User: The target is S-adenosylmethionine decarboxylase proenzyme from Chloroflexota.

Target sequence: MNQLEPLGILILKSLGTQILLDLENCNSDILDDIDLIKTILKEAASLSGATIIGETFHKFQPVGVTGVVSIAESHICIHTWPEYSYASVDIFSCGDDFNLETASQIIGERLESTDSFSRVIERGLRDGQSNEDSNK

Starting binder: GLLQAWYEDPDSPEGRRGREMAEGLLDDAQFMIDLMVAEARSPNPDPDLMAQYRAAYDRSVERYEALDQ

Folding the sequences together gives this model.
């Protein structure tokens, strides 16, 4: 009876969290506006508690934008497909001072998406105890 | 398609448009290649980010190939 295991609900702690966000039924005019996309990503980062340290944005022919905003060792990345009213977003953070759910909500709202899917991935998972040998 | 127009008469309006579109699409693909190379050289490459970069690269390649249609 090493009793750390009800507490073992907390055994798996991550060093970082990643959200993969698929935004469907977006506003295609917004998706193709590189300046507005840049504003939206920087706004999402700032309002979620992050300090931006770099950015790279590119407008594709005939339509589409790729953008990356760097936040220390974290990022927000977007790729838009205006022809499908779709955006792919990858948000990763290593700390507690960047609210990924807030960033996801802001981006989805500003792109006017009405149908979304997200997948949360914990990175650098740590097991606080070994189920086999913790009590023995 | 527009690549054929460029090949047959580069100075025609269709030929010039074909050249501009082809060059822009190759530039778009190169931008994604540069991002993929930078990520591959990082200490801990992120496979989900690489997959997103590859999808955007593939889109530019498909658009380039469509110029021949």
């Amino acid at each position: 009876m090493n009793q750390l295991e009800p507490l073992g609900i907390l055994i798996l702690k991550s060093l970082g969290t990643q959200i993969l966000l698929d935004l469907e039924n977006c506003n295609s005019d917004i998706l193709d506006d590189i300046d507005l996309i840049k504003t939206i990503l920087k706004e999402a980062a700032s309002l979620s508690g992050a300090t931006i340290i770099g950015e790279t944005f590119h407008k594709f022919q005939p339509v589409g934008v790729t953008g990356v905003v760097s936040i220390a060792e974290s990022h927000i990345c977007i790729h838009t497909w205006p022809e499908y009213s779709y955006a792919s977003v990858d948000i990763f953070s290593c700390g507690d001072d960047f609210n990924l759910e807030t960033a996801s909500q802001i981006i989805g709202e500003r792109l006017e998406s009405t149908d979304s899917f997200s997948r949360v991935i914990e990175r650098g998972l740590r097991d606080g105890q070994s189920n086999e040998d913790s009590n023995k | 398609g527009l690549l054929q127009a460029w090949y047959e008469d580069p100075d025609s309006p269709e030929g010039r448009r074909g050249r501009e579109m082809a060059e822009g699409l190759l530039d778009d693909a190169q931008f994604m290649i540069d991002l993929m190379v930078a990520e591959a050289r990082s200490p801990n490459p992120d496979p989900d980010l690489m997959a997103q970069y590859r999808a955007a690269y593939d889109r530019s390649v498909e658009r380039y190939e469509a110029l021949d249609q």

How does this 69-residue minibinder sit?

Model: Every structure here, and every gain, loss or tie in binding, is computed rather than measured. The binder lays its second and third helices across the target's strands and neighbouring loops. On helix 2, D28 hydrogen-bonds to target H58 and the Q61 backbone, while L25, F31 and M32 cover the patch around target F60, Q61 and T66. In the connecting loop, D46 pairs with target R123. Helix 3 runs from target L20, past C77 and H79, to W81 and E83.

User: Suppose the first step introduces M21->Y into the binder. What happens to its binding?

Model: It would probably weaken sharply. M21, on helix 2, only grazes target Q61, and with tyrosine there is no reliable bound arrangement. So slight a contact does not explain the drop.

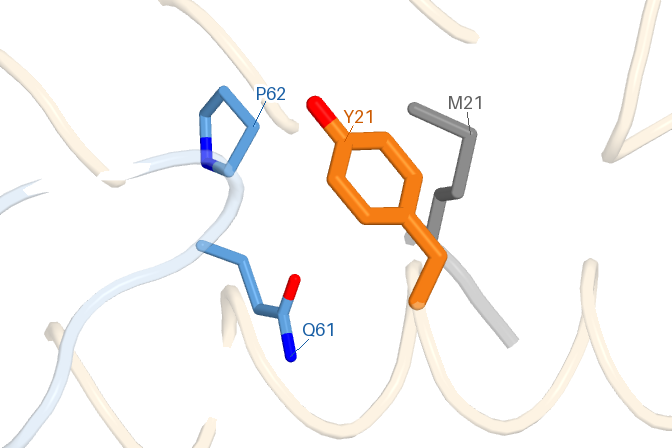
M21->Y beside target Q61 and P62, with the old side chain gray, the new one orange and target residues blue. These views use one predicted model apiece and draw its polar contacts as dashes; only those that persist from model to model count as bonds in the text.

User: Give a verdict on Q52->H: tighter, looser or the same?

Model: Much looser, by prediction. Q52, on helix 3, hydrogen-bonds to target S88. Histidine instead lies against target C77, H79 and D90, bonding to the latter two, and the binder shifts. New packing appears elsewhere, but binder F31 leaves target T66 and binder D46 loses its bond to target Q18. The rigid ring may fit only by displacing the rest of the interface.

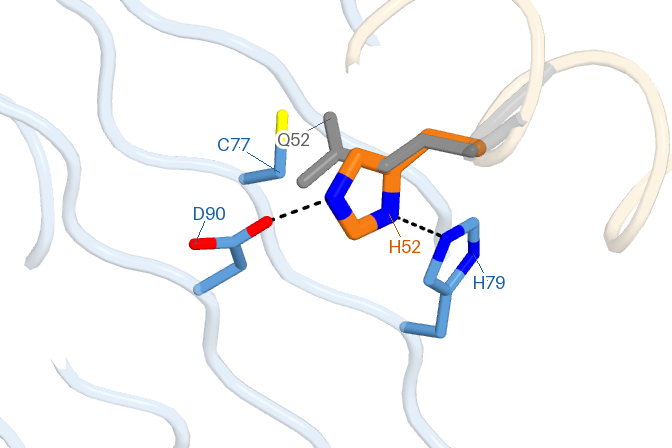
Q52->H with target C77, H79 and D90, the old binder laid onto the new pose.

User: If we introduce M32->A, Q52->N and A55->E together, should we expect improvement?

Model: No, expect a steep decline, with no dependable placement on the target. Alanine removes the bulk that meets target F60 and T66, asparagine shortens the reach toward target S88, and glutamate puts a charge where A55 rests on target W81. Any of these could contribute.

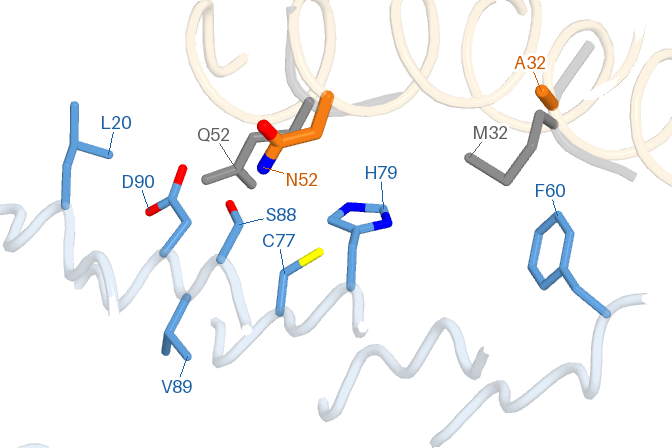
Q52->N and M32->A overlaid on the earlier pose, with target residues including F60, H79 and S88.

User: Compare L35->R with the running best. Which binds more tightly?

Model: The running best is predicted to, by far. L35, on helix 2, just brushes target T66, and the arginine variant finds no convincing fit. A long, charged side chain may be hard to accommodate against these strands.

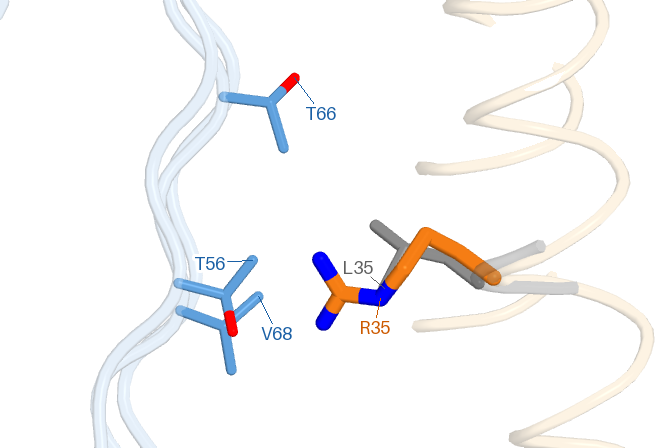
L35->R overlaid on the earlier pose, near target T56, T66 and V68.

User: What would R59->E do to binding?

Model: It would likely weaken it greatly. R59, on helix 3, lies against target W81 and hydrogen-bonds to the T80 backbone. Glutamate cannot donate that bond and brings negative charge near target E83, which may be why the complex becomes uncertain.

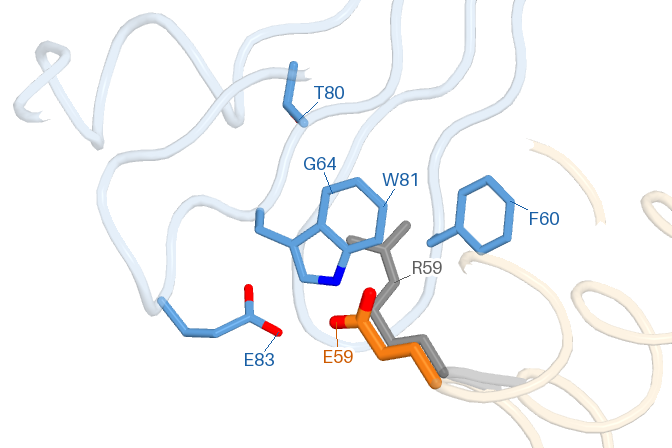
R59->E overlaid on the earlier pose, with target T80, W81 and E83.

User: Tighter, looser or the same for R63->L?

Model: Far looser, the prediction says. R63, on helix 3, bonds to the backbone of target Q61 and V63, rests against Q61 and P62, and forms a salt bridge with E83. Leucine can supply none of the polar interactions, a plausible reason why no clear binding mode remains.

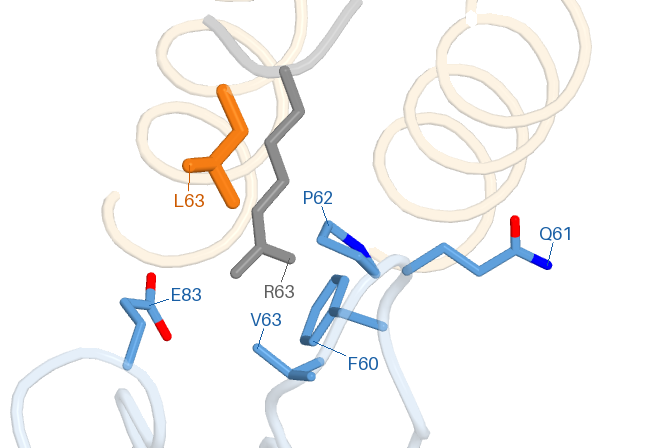
R63->L beside target Q61, P62, V63 and E83.

User: Should we expect E20->N to improve the binder?

Model: No, expect a large decline. E20, on helix 2, has only a glancing contact with target Q61, yet the variant cannot be placed reliably. The contacts offer no explanation, though asparagine is generally less comfortable in a helix.

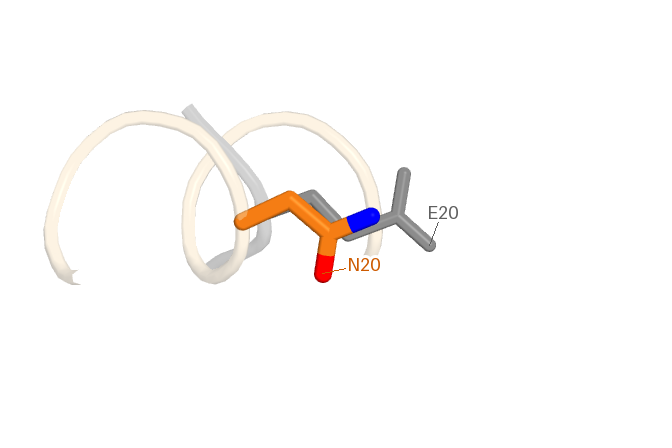
E20->N overlaid on the earlier pose, with no target residue close enough to draw.

User: Which binds more tightly, the running best or a variant with M32->E, Y53->F and A56->Q?

Model: The running best, by a wide computed margin, and the variant's position is uncertain. Glutamate brings charge toward target F60, phenylalanine removes the hydroxyl from a ring lying on target C77 and H79, and glutamine adds polar bulk where A56 skims target F60, H79 and W81. Their effects cannot be separated.

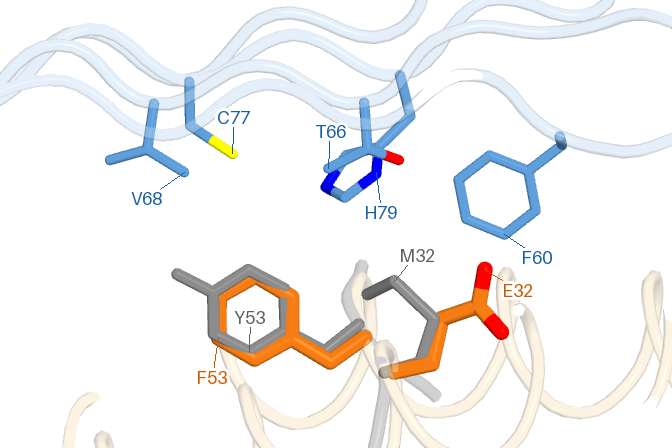
M32->E and Y53->F overlaid on the earlier pose, with target F60, T66, C77 and H79.

User: Suppose Q52->T, R59->L and R63->Y go in together. What happens?

Model: Binding would probably fall steeply. No trustworthy complex emerges. The variant replaces the glutamine that bonds to target S88 and both arginines that grip the target's backbone. R63->L alone suggests that losing one arginine can be costly, but this step isolates nothing.

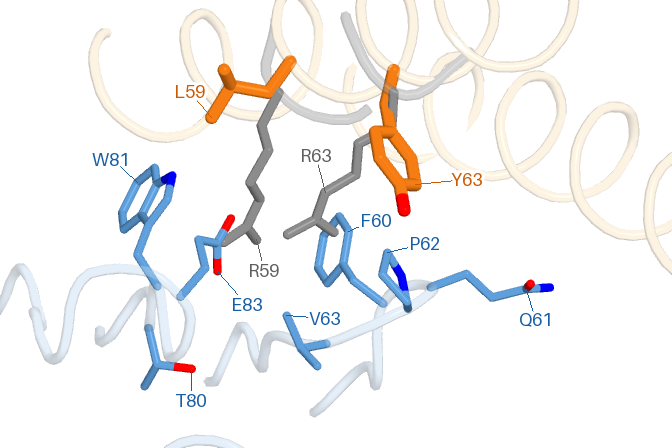
R63->Y and R59->L overlaid on the earlier pose, with target Q61, T80, W81 and E83.

User: What is the verdict on Q52->R?

Model: Much looser in the model, with no settled pose. Arginine might seem a match for nearby target D90, but it is longer than the glutamine that reaches target S88, and there may be too little room.

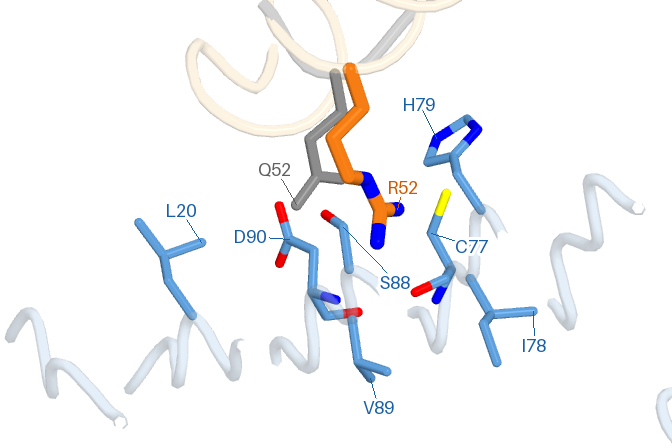
Q52->R overlaid on the earlier pose, near target H79, S88 and D90.

User: If we introduce D28->E, should binding improve?

Model: No, a large loss is expected. D28 bridges target H58 and the Q61 backbone while lying against F60. Glutamate keeps the charge but yields no reliable arrangement, suggesting that these bonds depend on aspartate's shorter reach.

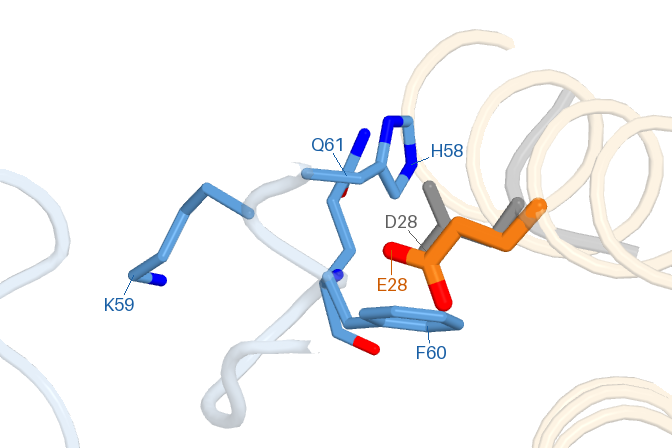
D28->E overlaid on the earlier pose, with target H58, F60 and Q61.

User: How does Q52->E compare with the running best?

Model: The running best is predicted to bind far more tightly, and the variant has no clear binding mode. Glutamate is about the size of the glutamine that bonds to target S88, so the likelier problem is its negative charge in a confined spot near target D90.

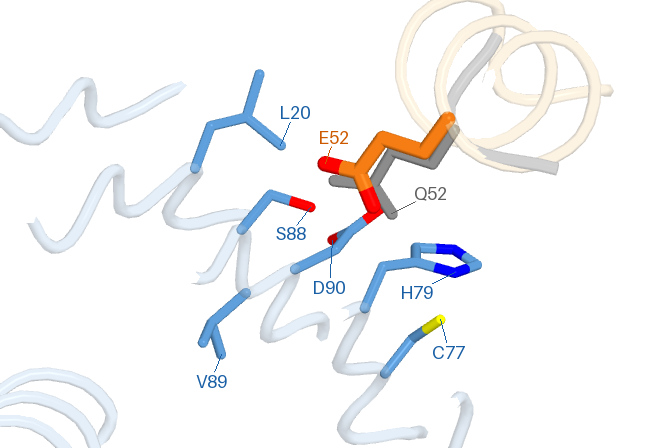
Q52->E beside target H79, S88 and D90.

User: Suppose we introduce D48->Y. What happens to binding?

Model: It would likely improve. D48, early in helix 3, touches target L20 and forms a salt bridge with R119. Tyrosine gives up that bridge and spreads over target Q18, L20 and I121. Covering this largely hydrophobic patch seems worth more than the charge pair. This variant becomes the running best.

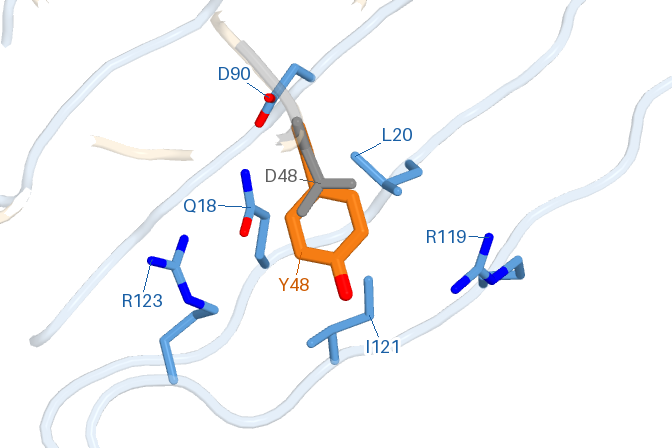
D48->Y with target Q18, L20, R119 and I121.

User: Tighter, looser or the same with F31->Y, L49->I and R59->Q added?

Model: Much looser, as modelled, with no dependable fit. In the running best, F31 rests on target H58 and T66, L49 on target H75, C77 and D90, and R59 holds target T80 and W81. The added hydroxyl, altered branching and lost positive charge could each be responsible.

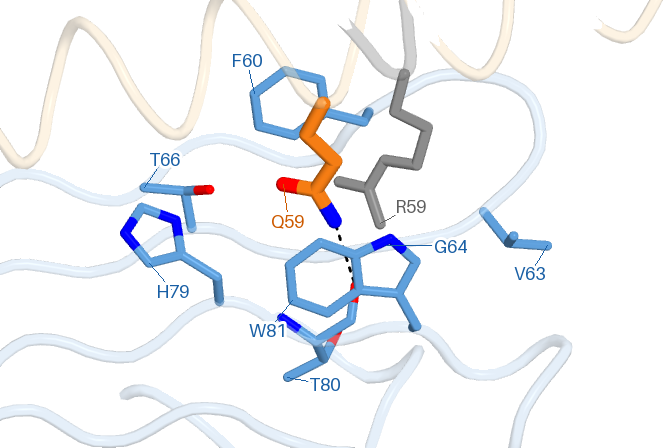
R59->Q with target T80, W81 and their neighbours.

User: Should we expect A56->V to help?

Model: Yes, improvement is expected. Alanine, on helix 3, scarcely reaches the target, whereas valine nestles against target F60, H79 and W81, apparently filling a gap among the rings. Binder M21 and F31 gain packing on target Q61 and F60 respectively, while binder M32 and A55 lose it on target T66 and W81. V56 joins Y48 in the running best.

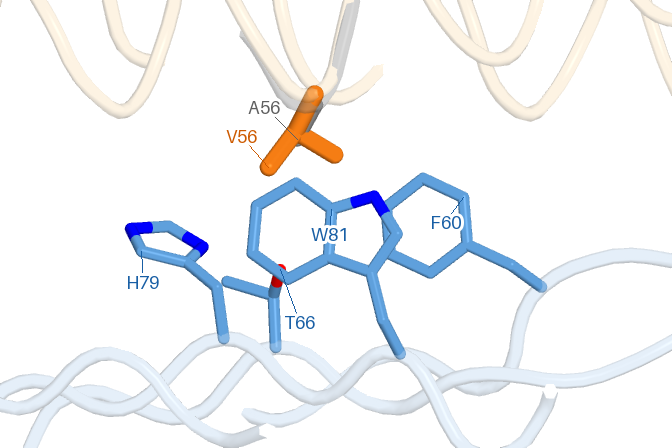
A56->V among target F60, T66, H79 and W81.

User: Compare a variant carrying D9->E, A29->M and Q52->S with the running best. Which is tighter?

Model: The variant is predicted to be. Loop position 9 and helix 2 position 29 make no lasting target contact before or after. Q52 leans on target H79 and bonds to S88, while serine bonds directly to H79. Binder M21 loses its contacts with target Q61. A smaller side chain at 52 may ease the fit, but the credit belongs to the group, and all three substitutions carry forward.

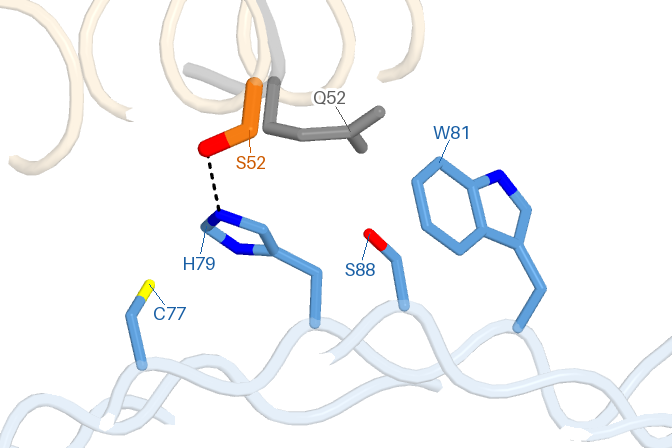
Q52->S with target C77, H79, W81 and S88.

User: What would S52->G do to binding?

Model: Probably little at all. Glycine loses the hydrogen bond and only skims target H79, and binder F31 comes off target F60. The serine bond therefore looks dispensable. The running best stays, with S52.

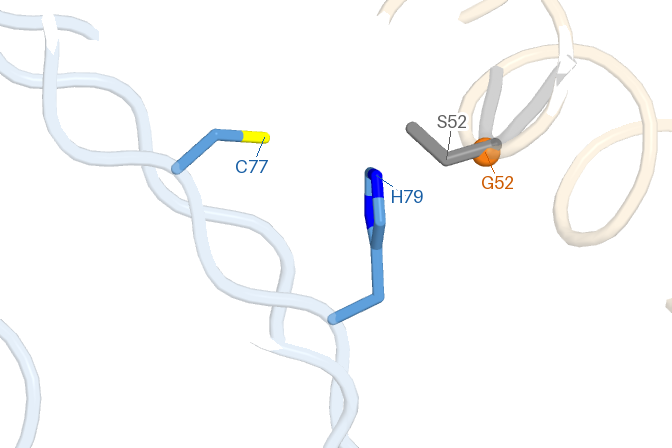
S52->G beside target C77 and H79.

User: Which design is best overall?

Model: The one carrying D9->E, A29->M, D48->Y, Q52->S and A56->V. It is predicted to bind far better than the start, with a confidently modelled interface.

Final binder: GLLQAWYEEPDSPEGRRGREMAEGLLDDMQFMIDLMVAEARSPNPDPYLMASYRAVYDRSVERYEALDQ

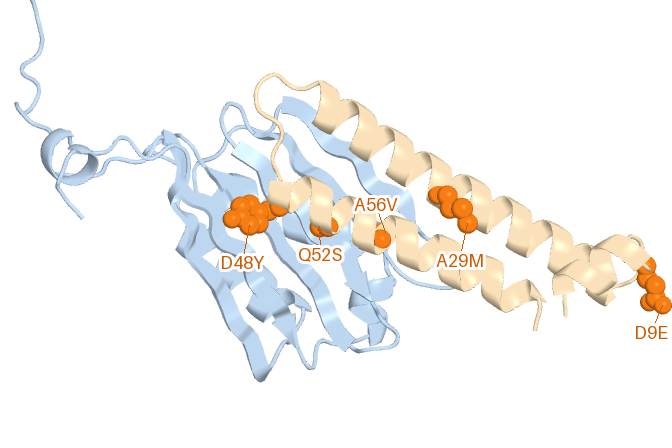
The whole final complex, with the target pale blue, the binder pale orange and side chains that differ from the start as orange spheres.

User: What does this target want from a binder?

Model: The predictions favor precise polar anchors around a snug hydrophobic surface. Keep the binder's short aspartate at 28 for target H58 and Q61, and arginines at 59 and 63 for the target's backbone, W81 and E83. They favor tyrosine at 48 over target L20 and I121, and valine at 56 among target F60, H79 and W81. At 52, serine and glycine serve about equally in the final design, so small size appears to matter more than a hydrogen bond.

Binder L25, F31, M32, D46, L49 and Y53 complete the interface, though none is tested alone. The predictions argue against histidine, arginine or glutamate at 52, glutamate at 28 or 59, and leucine at 63. Even lightly touching positions call for care, since asparagine at 20, tyrosine at 21 and arginine at 35 each bring a large predicted loss.